Client: The target is large ribosomal subunit protein eL18 from Candidatus Thermoplasmatota: MKKSNPQITELIDYLYESAEKHGADIWKAVAKKLEKPSRNWAEVNVEKIAKHLNEGETALVTGKVLGDGIASKMEVAAINFSEQARKKIEEAGGKCYSLREIVDKNPKGKGIRIIGG

The starting antibody Fv, numbered sequentially along each chain, is: VH: EVQLQESGPSLVKPSQTLSLTCSVTGDRINLYKWSWIRKFPGNKLEYMGYIWLDGVIYYHPSLKSRISITRDTSKNQYYLQLNSVTTEDTATYYCASSSGSVWGAGTTVTVSS VL: DIVLTQSPATLSVTPGDSVSLSCRASQSIENLLHWYQQKSHESPRLLIKYVKRLVSGIPSRFSGSGSGTDFTLSINSVETEDFGMYFCQQRNKRPSTFGGGTKLEIK

Structure prediction before any mutation:
């Protein structure tokens, strides 16, 4: 296993367990994307998320959310948010979640759209 | 640090209910998920089902009509009931953490007239 | 259910030999394959998670490889304490299933 950061390894394990616990294959898909080297993780600007996210969905980025462009009122889960991204999302009335938080809030993963770079 | 011990009858008659107890010692029982696994004669292992602390339960589909897994957090125990047993339920029964990192010693149950 | 077929059923070796144990799945289980050891009169012991992640406390002579449907547990220079049964387990699809085991025995 390539990951040296125990927090990331624990998150990956949590995602696999959650997929099995709830019968929710989305968490398996997220875990596999995170097993890639972190340099290969997604980096997605708020504008791209806003354009691809359908009404009522929550975006999930397997990596970092960046602050370029215009955000909308949206719920976004990610590994990390730049300060600009978090500010733009929150000022638009949206919410930022960690991946652990979104698994706990939405264990079956209904309405979640994975958005890549 | 976490230890598991199975207890219950070693002999059960066909059509009766098999009831087993898993006693848990050590810290953090509230943070673990618990499962039952059995090993048939011939070394075949079957993952019977699990229960999480928050009450999420899963049962193997072949056992779903006759299995029950429950717990009592005040006693640090969880339980297996298997109704309407036949000789094909003869096995060694283990409780384990669902990750498989901690197992009980196992208890052999024979179903026989 | 996903069937795991382990081969060989029995492997007779001399301490110091290096061995490989096979586990094959009836359909892809991606990387959600785990290995257990069970010695006589003991409970199963988790050796390896997710194909190749060695569990803390397991000797480095154990290693795993494979993906998809074909997986291997390797033991470099078998020690006398390594004899016993070895099982693979998949957790990709519910119900989780185990292989039929490989008995590693002294020649």
């Amino acid at each position: 296993m390539k990951k040296s950061n125990p927090q990331i390894t624990e998150l990956i394990d949590y995602l696999y367990e959650s997929a099995e616990k709830h019968g929710a294959d989305i968490w398996k898909a997220v875990a596999k994307k995170l097993e890639k080297p972190s340099r290969n993780w997604a980096e997605v600007n708020v504008e791209k998320i806003a354009k691809h996210l359908n009404e009522g969905e929550t975006a999930l980025v397997t990596g970092k959310v960046l602050g370029d462009g215009i955000a909308s009122k949206m719920e976004v889960a990610a590994i990390n948010f730049s300060e600009q991204a978090r500010k733009k999302i929150e000022e638009a009335g949206g919410k930022c979640y960690s991946l652990r938080e979104i698994v706990d809030k939405n264990p079956k993963g209904k309405g979640i759209r994975i958005i890549g770079g | 640090e976490v230890q598991l011990q199975e207890s219950g009858p070693s002999l059960v008659k066909p059509s009766q209910t098999l009831s087993l107890t898993c006693s848990v010692t050590g810290d953090r029982i509230n943070l673990y998920k618990w499962s039952w696994i059995r090993k048939f004669p011939g070394n075949k292992l079957e993952y019977m089902g699990y229960i999480w602390l928050d009450g999420v339960i899963y049962y193997h589909p072949s056992l779903k009509s006759r299995i029950s897994i429950t717990r009592d957090t005040s006693k640090n125990q969880y339980y297996l009931q298997l109704n309407s047993v036949t000789t094909e339920d003869t096995a060694t029964y283990y409780c384990a953490s669902s990750s498989g990192s901690v197992w009980g010693a196992g208890t052999t149950v024979t179903v026989s007239s | 259910d996903i069937v795991l077929t382990q081969s060989p059923a029995t492997l007779s070796v001399t301490p110091g030999d290096s061995v490989s144990l096979s586990c094959r799945a009836s359909q892809s289980i991606e990387n959600l394959l785990h290995w257990y050891q069970q010695k006589s009169h003991e409970s199963p012991r988790l050796l390896i998670k997710y194909v190749k992640r060695l569990v803390s406390g397991i000797p480095s002579r154990f290693s795993g490889s494979g993906s998809g449907t074909d997986f291997t547990l390797s033991i470099n220079s078998v020690e006398t304490e390594d004899f016993g049964m070895y099982f693979c387990q998949q957790r990709n699809k519910r119900p989780s299933t185990f292989g039929g085991g490989t008995k590693l025995e002294i020649k």

Consultant: Every structure and every effect on binding here comes from computation, not experiment.

Client: In CDR-H2, VH Asp54 forms a salt bridge with target Lys21. Does Asp54Tyr strengthen the hold on the target?

Consultant: No, predicted binding gets far weaker, and no reliable pose emerges. Tyrosine is bulky and neutral, so it probably cannot replace a carboxylate beside that lysine.

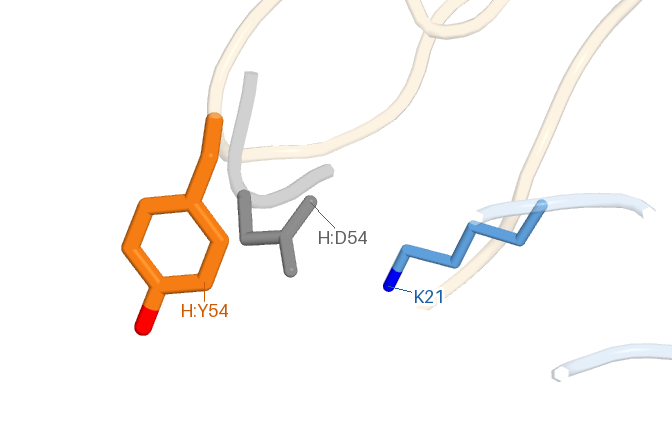
VH Asp54Tyr overlaid on the parent pose near target Lys21, with the old side chain gray, the new one orange and the target's residues blue. Here and below, any dashes link polar atoms that lie close in one sampled model; some don't hold up in repeat predictions, and the text doesn't count them.

Client: VL Leu32 rests against target Tyr16 and Lys28, while VL Arg91 lies against target Glu20 in a salt bridge. Do Leu32Gly and Arg91Tyr together reduce the hold?

Consultant: Yes, the predicted hold is greatly reduced, and the docking becomes uncertain. Glycine removes a hydrophobic surface and tyrosine removes a charge; either or both could be responsible.

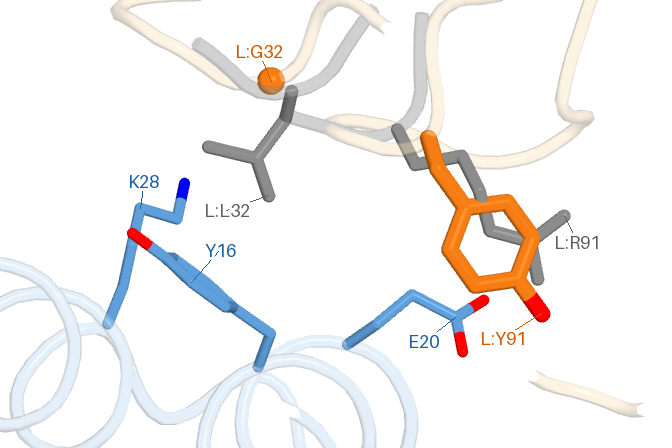
VL Leu32Gly and Arg91Tyr with target Tyr16, Glu20 and Lys28.

Client: Sort VH Asp54Asn, at the salt bridge to target Lys21, into one of three bins: stronger binder, weaker binder or no change.

Consultant: A much weaker binder, as modelled, with no dependable pose. Asparagine is nearly the shape of aspartate, which suggests that the negative charge is what matters.

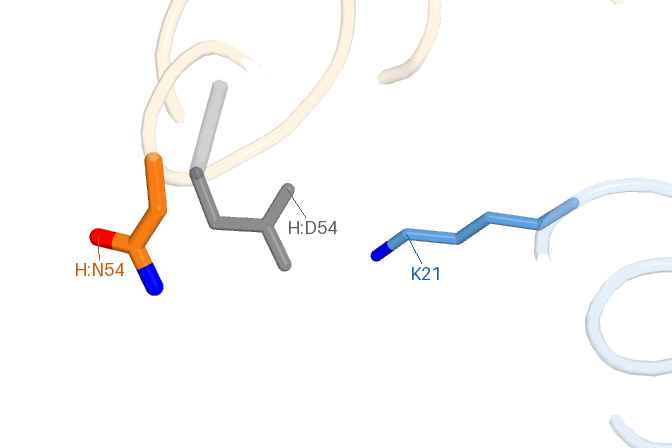
VH Asp54Asn overlaid on the parent pose near target Lys21.

Client: In CDR-L2, VL Arg53 touches target Met1 and pairs with target Asp13. Is Arg53Lys something I'd regret ordering?

Consultant: Probably; predicted binding gets far worse, and the complex cannot be placed with confidence. The charge is retained, so arginine's longer reach or broad hydrogen-bonding head seems to be needed.

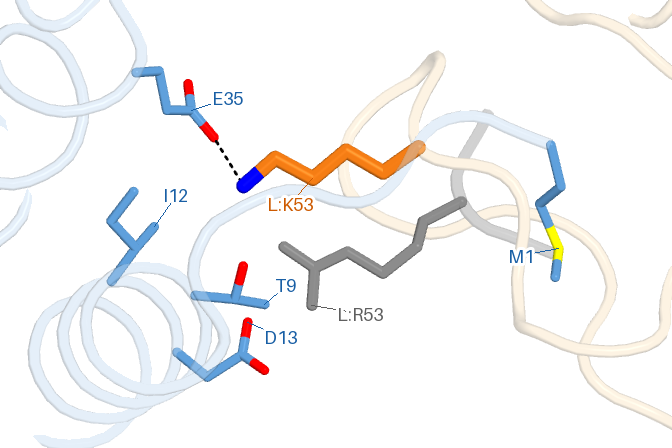
VL Arg53Lys with target Met1, Thr9, Ile12, Asp13 and Glu35.

Client: Does VL Arg53Tyr, replacing the same partner of target Met1 and Asp13, bring stronger binding than the parent sequence?

Consultant: No, computed binding weakens sharply, leaving no trustworthy pose. An aromatic ring could offer packing but no salt bridge, again pointing to arginine's charged head.

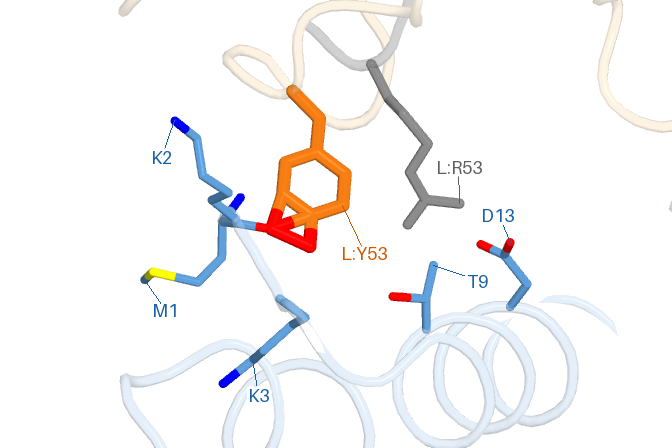
VL Arg53Tyr with target Met1, Lys2, Lys3, Thr9 and Asp13.

Client: I only have budget for variants that improve binding. Does VL Leu32Tyr with VL Lys93Phe qualify? Leu32 sits against target Tyr16 and Lys28; Lys93 has no lasting contact.

Consultant: It doesn't; predicted binding goes far down, and the pose is unresolved. Tyrosine may crowd the space leucine fills, though the phenylalanine's share cannot be separated.

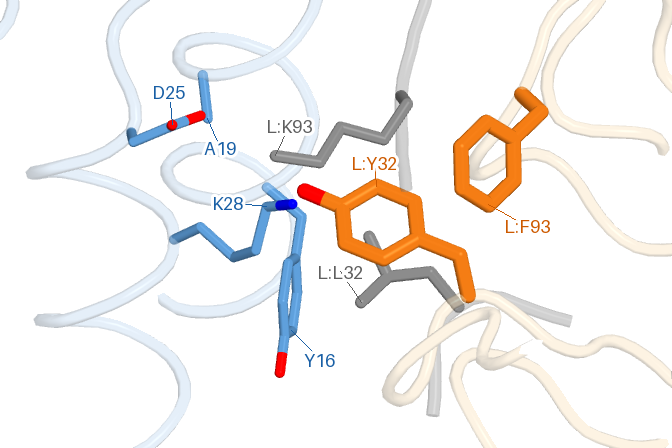
VL Leu32Tyr and Lys93Phe with target Tyr16, Ala19, Asp25 and Lys28.

Client: Does VH Asp54Ser, putting a small polar residue in place of target Lys21's partner, strengthen the hold?

Consultant: No, predicted binding gets weaker, though less severely than with tyrosine or asparagine. The pose is again unreliable. The missing charge is the likely cause, but the contacts don't explain the milder loss.

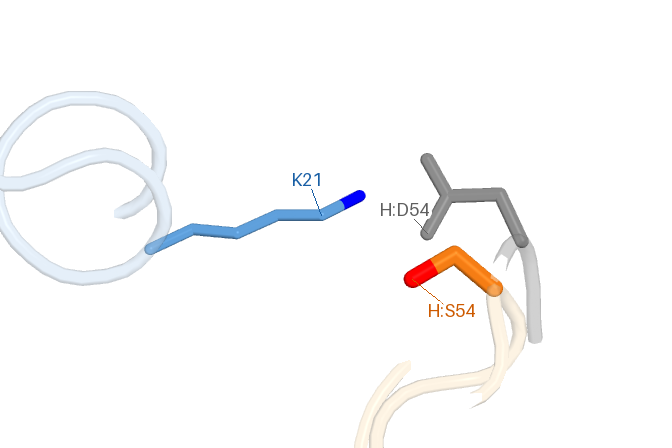
VH Asp54Ser with target Lys21.

Client: In CDR-H3, VH Ser99 only grazes target Glu17. Does Ser99Gly reduce the hold?

Consultant: No, the modelled hold becomes firmer, and this design becomes the parent sequence. Glycine also just brushes Glu17, but contacts shift elsewhere. VH Tyr32 now meets Glu17, and VL Glu30 and Arg53 gain salt bridges to target Lys28 and Glu35, respectively. VL Asn92 loses its backbone hydrogen bond to Lys28. A smaller, more flexible residue may let the Fv settle better.

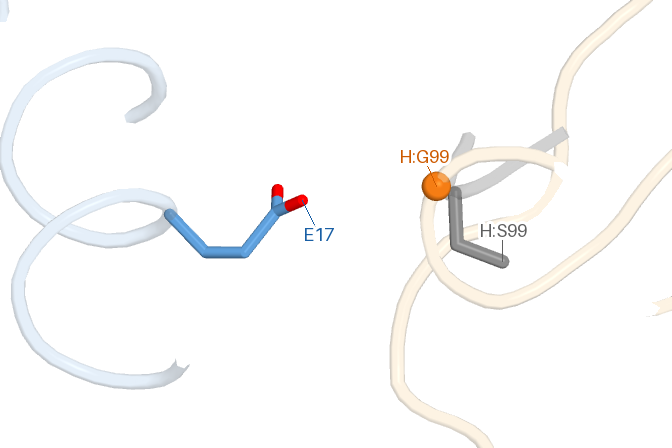
VH Ser99Gly with target Glu17.

Client: VH Val56 leans on target Lys21. Which bin does Val56Leu go in: stronger, weaker or no change?

Consultant: Essentially no change is predicted, so the parent sequence keeps valine. Leucine leans on Lys21 too, and its extra carbon apparently adds little.

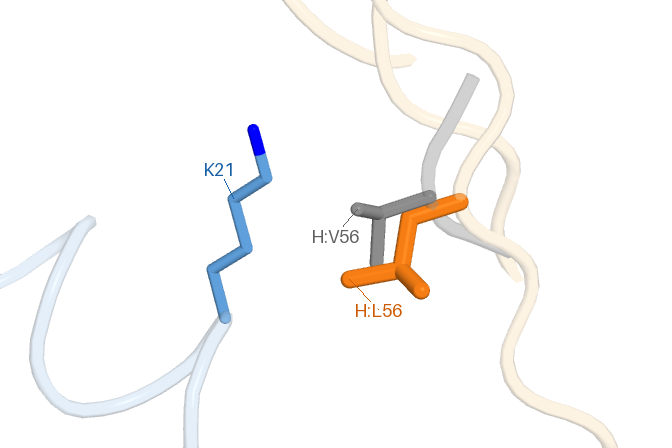
VH Val56Leu with target Lys21.

Client: Would I regret ordering VH Asp54Lys, which reverses the charge in the salt bridge with target Lys21?

Consultant: Probably; expected binding gets far worse, with no credible pose. The lysines likely repel each other, and like the other replacements here, this one gives up the carboxylate.

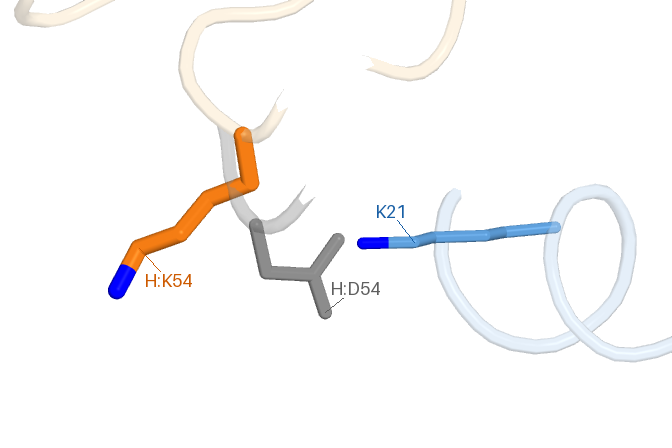
VH Asp54Lys with target Lys21.

Client: In CDR-L3, VL Arg94 lies against target Glu20. Does Arg94Lys bring stronger binding than the parent sequence?

Consultant: Yes, stronger binding is predicted, and Lys94 joins Gly99 in the parent sequence. Lysine keeps the packing and hydrogen-bonds to Glu20's backbone. VH Asn30 gains a hydrogen bond to target Glu10, and VH Tyr32 and Trp52 reach target Tyr14, while VH Lys33 loses a salt bridge to Glu20. The slimmer side chain may permit a small, favorable repositioning.

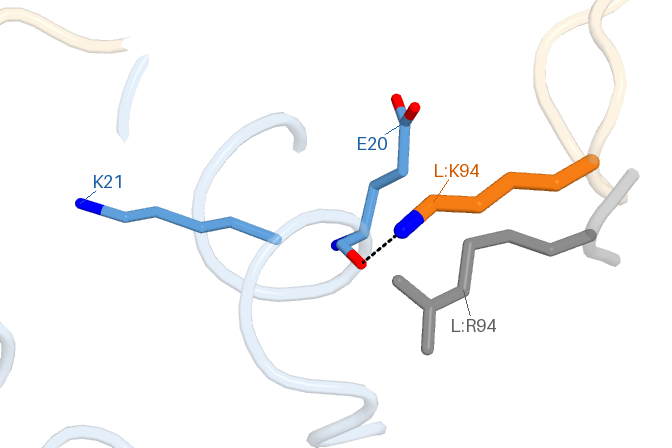
VL Arg94Lys with target Glu20 and Lys21.

Client: VL Asn31 hydrogen-bonds to target Tyr16, and in the current parent sequence VL Arg91 pairs with target Glu17. Does Asn31Trp with Arg91Ile earn a place in my budget?

Consultant: It qualifies; computed binding goes up, and both substitutions carry forward. Tryptophan keeps the hydrogen bond and spreads across target Tyr16, Lys28 and Lys32, while isoleucine makes no persistent contact. VL Glu30 loses its salt bridge to Lys32, VL Asn92 its hydrogen bond to Lys28, and VL Lys94 its bond to Glu20's backbone. A broad ring suits tyrosine and the hydrocarbon stems of lysines, and plausibly outweighs these losses, but neither substitution is assessed alone.

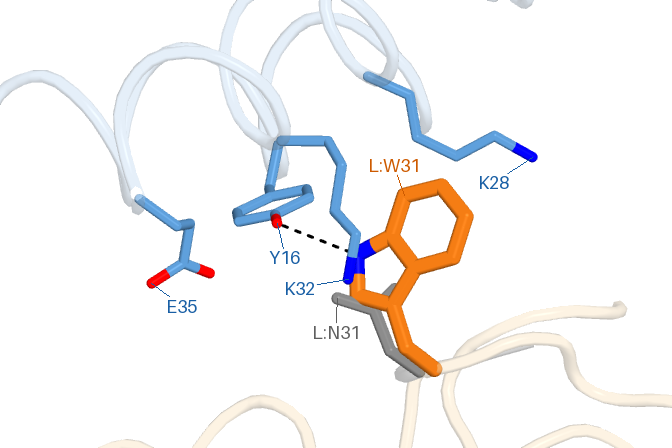
VL Asn31Trp with target Tyr16, Lys28, Lys32 and Glu35.

Client: VH Asn30 touches and hydrogen-bonds to target Glu10. Does Asn30His strengthen the hold?

Consultant: No, predicted binding stays roughly where it was, and asparagine remains. Histidine makes the same contacts, so either hydrogen-bond donor seems adequate.

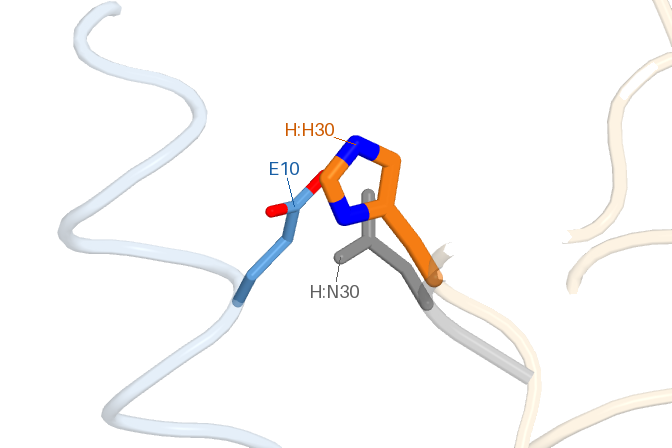
VH Asn30His with target Glu10.

Client: VH Leu53 has no consistent target contact, and VH Val56 rests on target Lys21. Do Leu53Thr and Val56Phe together reduce the hold?

Consultant: Yes, the modelled hold is greatly reduced. Neither new residue keeps in touch with the target. VH Asn30 leaves target Glu10 and VH Tyr32 leaves target Tyr14. VH Lys33 gains a salt bridge to target Glu20 and VH Ser98 a hydrogen bond to target Glu17, apparently too little to compensate. Altering CDR-H2 may shift how VH sits.

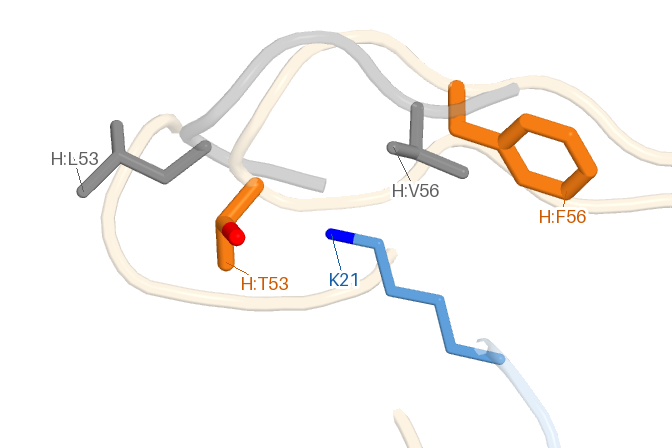
VH Leu53Thr and Val56Phe with target Lys21.

Client: Sort VH Val56Phe alone, replacing the valine against target Lys21: stronger, weaker or no change?

Consultant: A weaker binder by prediction, though less so than the pair, implying that Leu53Thr adds to that loss. Phenylalanine touches Lys21, and VH Trp52 and Leu53 gain contacts with target Ser18 and Tyr14, respectively. Yet VH Asn30 again leaves Glu10, and VH Tyr32 leaves Tyr14. Where leucine fits, the larger ring may displace neighboring CDR-H1.

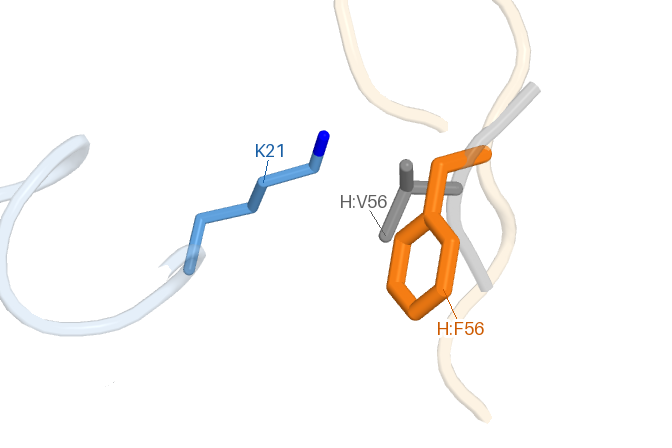
VH Val56Phe with target Lys21.

Client: Which design comes out best overall?

Consultant: The one combining VH Ser99Gly with VL Asn31Trp, Arg91Ile and Arg94Lys. It is predicted to bind far better than the start, with a confidently modelled interface: VH: EVQLQESGPSLVKPSQTLSLTCSVTGDRINLYKWSWIRKFPGNKLEYMGYIWLDGVIYYHPSLKSRISITRDTSKNQYYLQLNSVTTEDTATYYCASSGGSVWGAGTTVTVSS VL: DIVLTQSPATLSVTPGDSVSLSCRASQSIEWLLHWYQQKSHESPRLLIKYVKRLVSGIPSRFSGSGSGTDFTLSINSVETEDFGMYFCQQINKKPSTFGGGTKLEIK

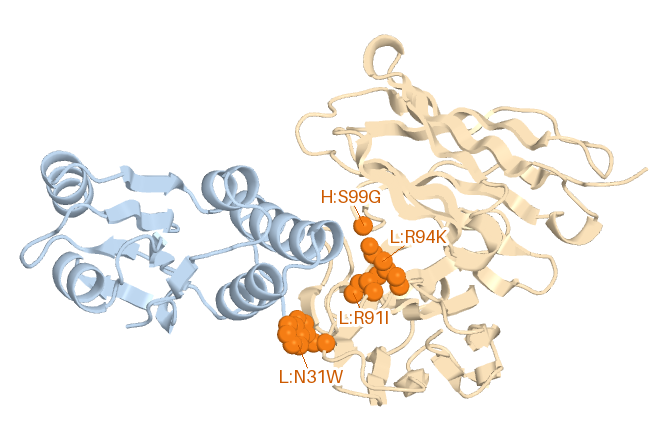
The final complex, with the target pale blue, the binder pale orange and side chains that differ from the start as orange spheres.

Client: What does this target want from a binder?

Consultant: The predictions favor matched charges around aromatic packing. They most clearly favor aspartate at VH 54 for target Lys21 and arginine at VL 53 for target Asp13 and Glu35. The target's Glu17 pairs with VH Lys33, its Glu20 with VL Lys94, its Asp13 also with VL Lys49, and its Lys28 with VL Glu30.

For packing, VL Trp31, Leu32 and Tyr50 gather around target Tyr16, while VH Tyr32 and Trp52 cover target Tyr14 and Glu17. The models also favor glycine at VH 99, a modest aliphatic residue at VH 56 and a hydrogen-bond donor at VH 30.

They argue against removing VH Asp54's charge, replacing VL Arg53 even with lysine, or putting phenylalanine at VH 56, especially alongside VH Thr53. Replacing VL Leu32 also looks risky, though that evidence comes only from paired substitutions.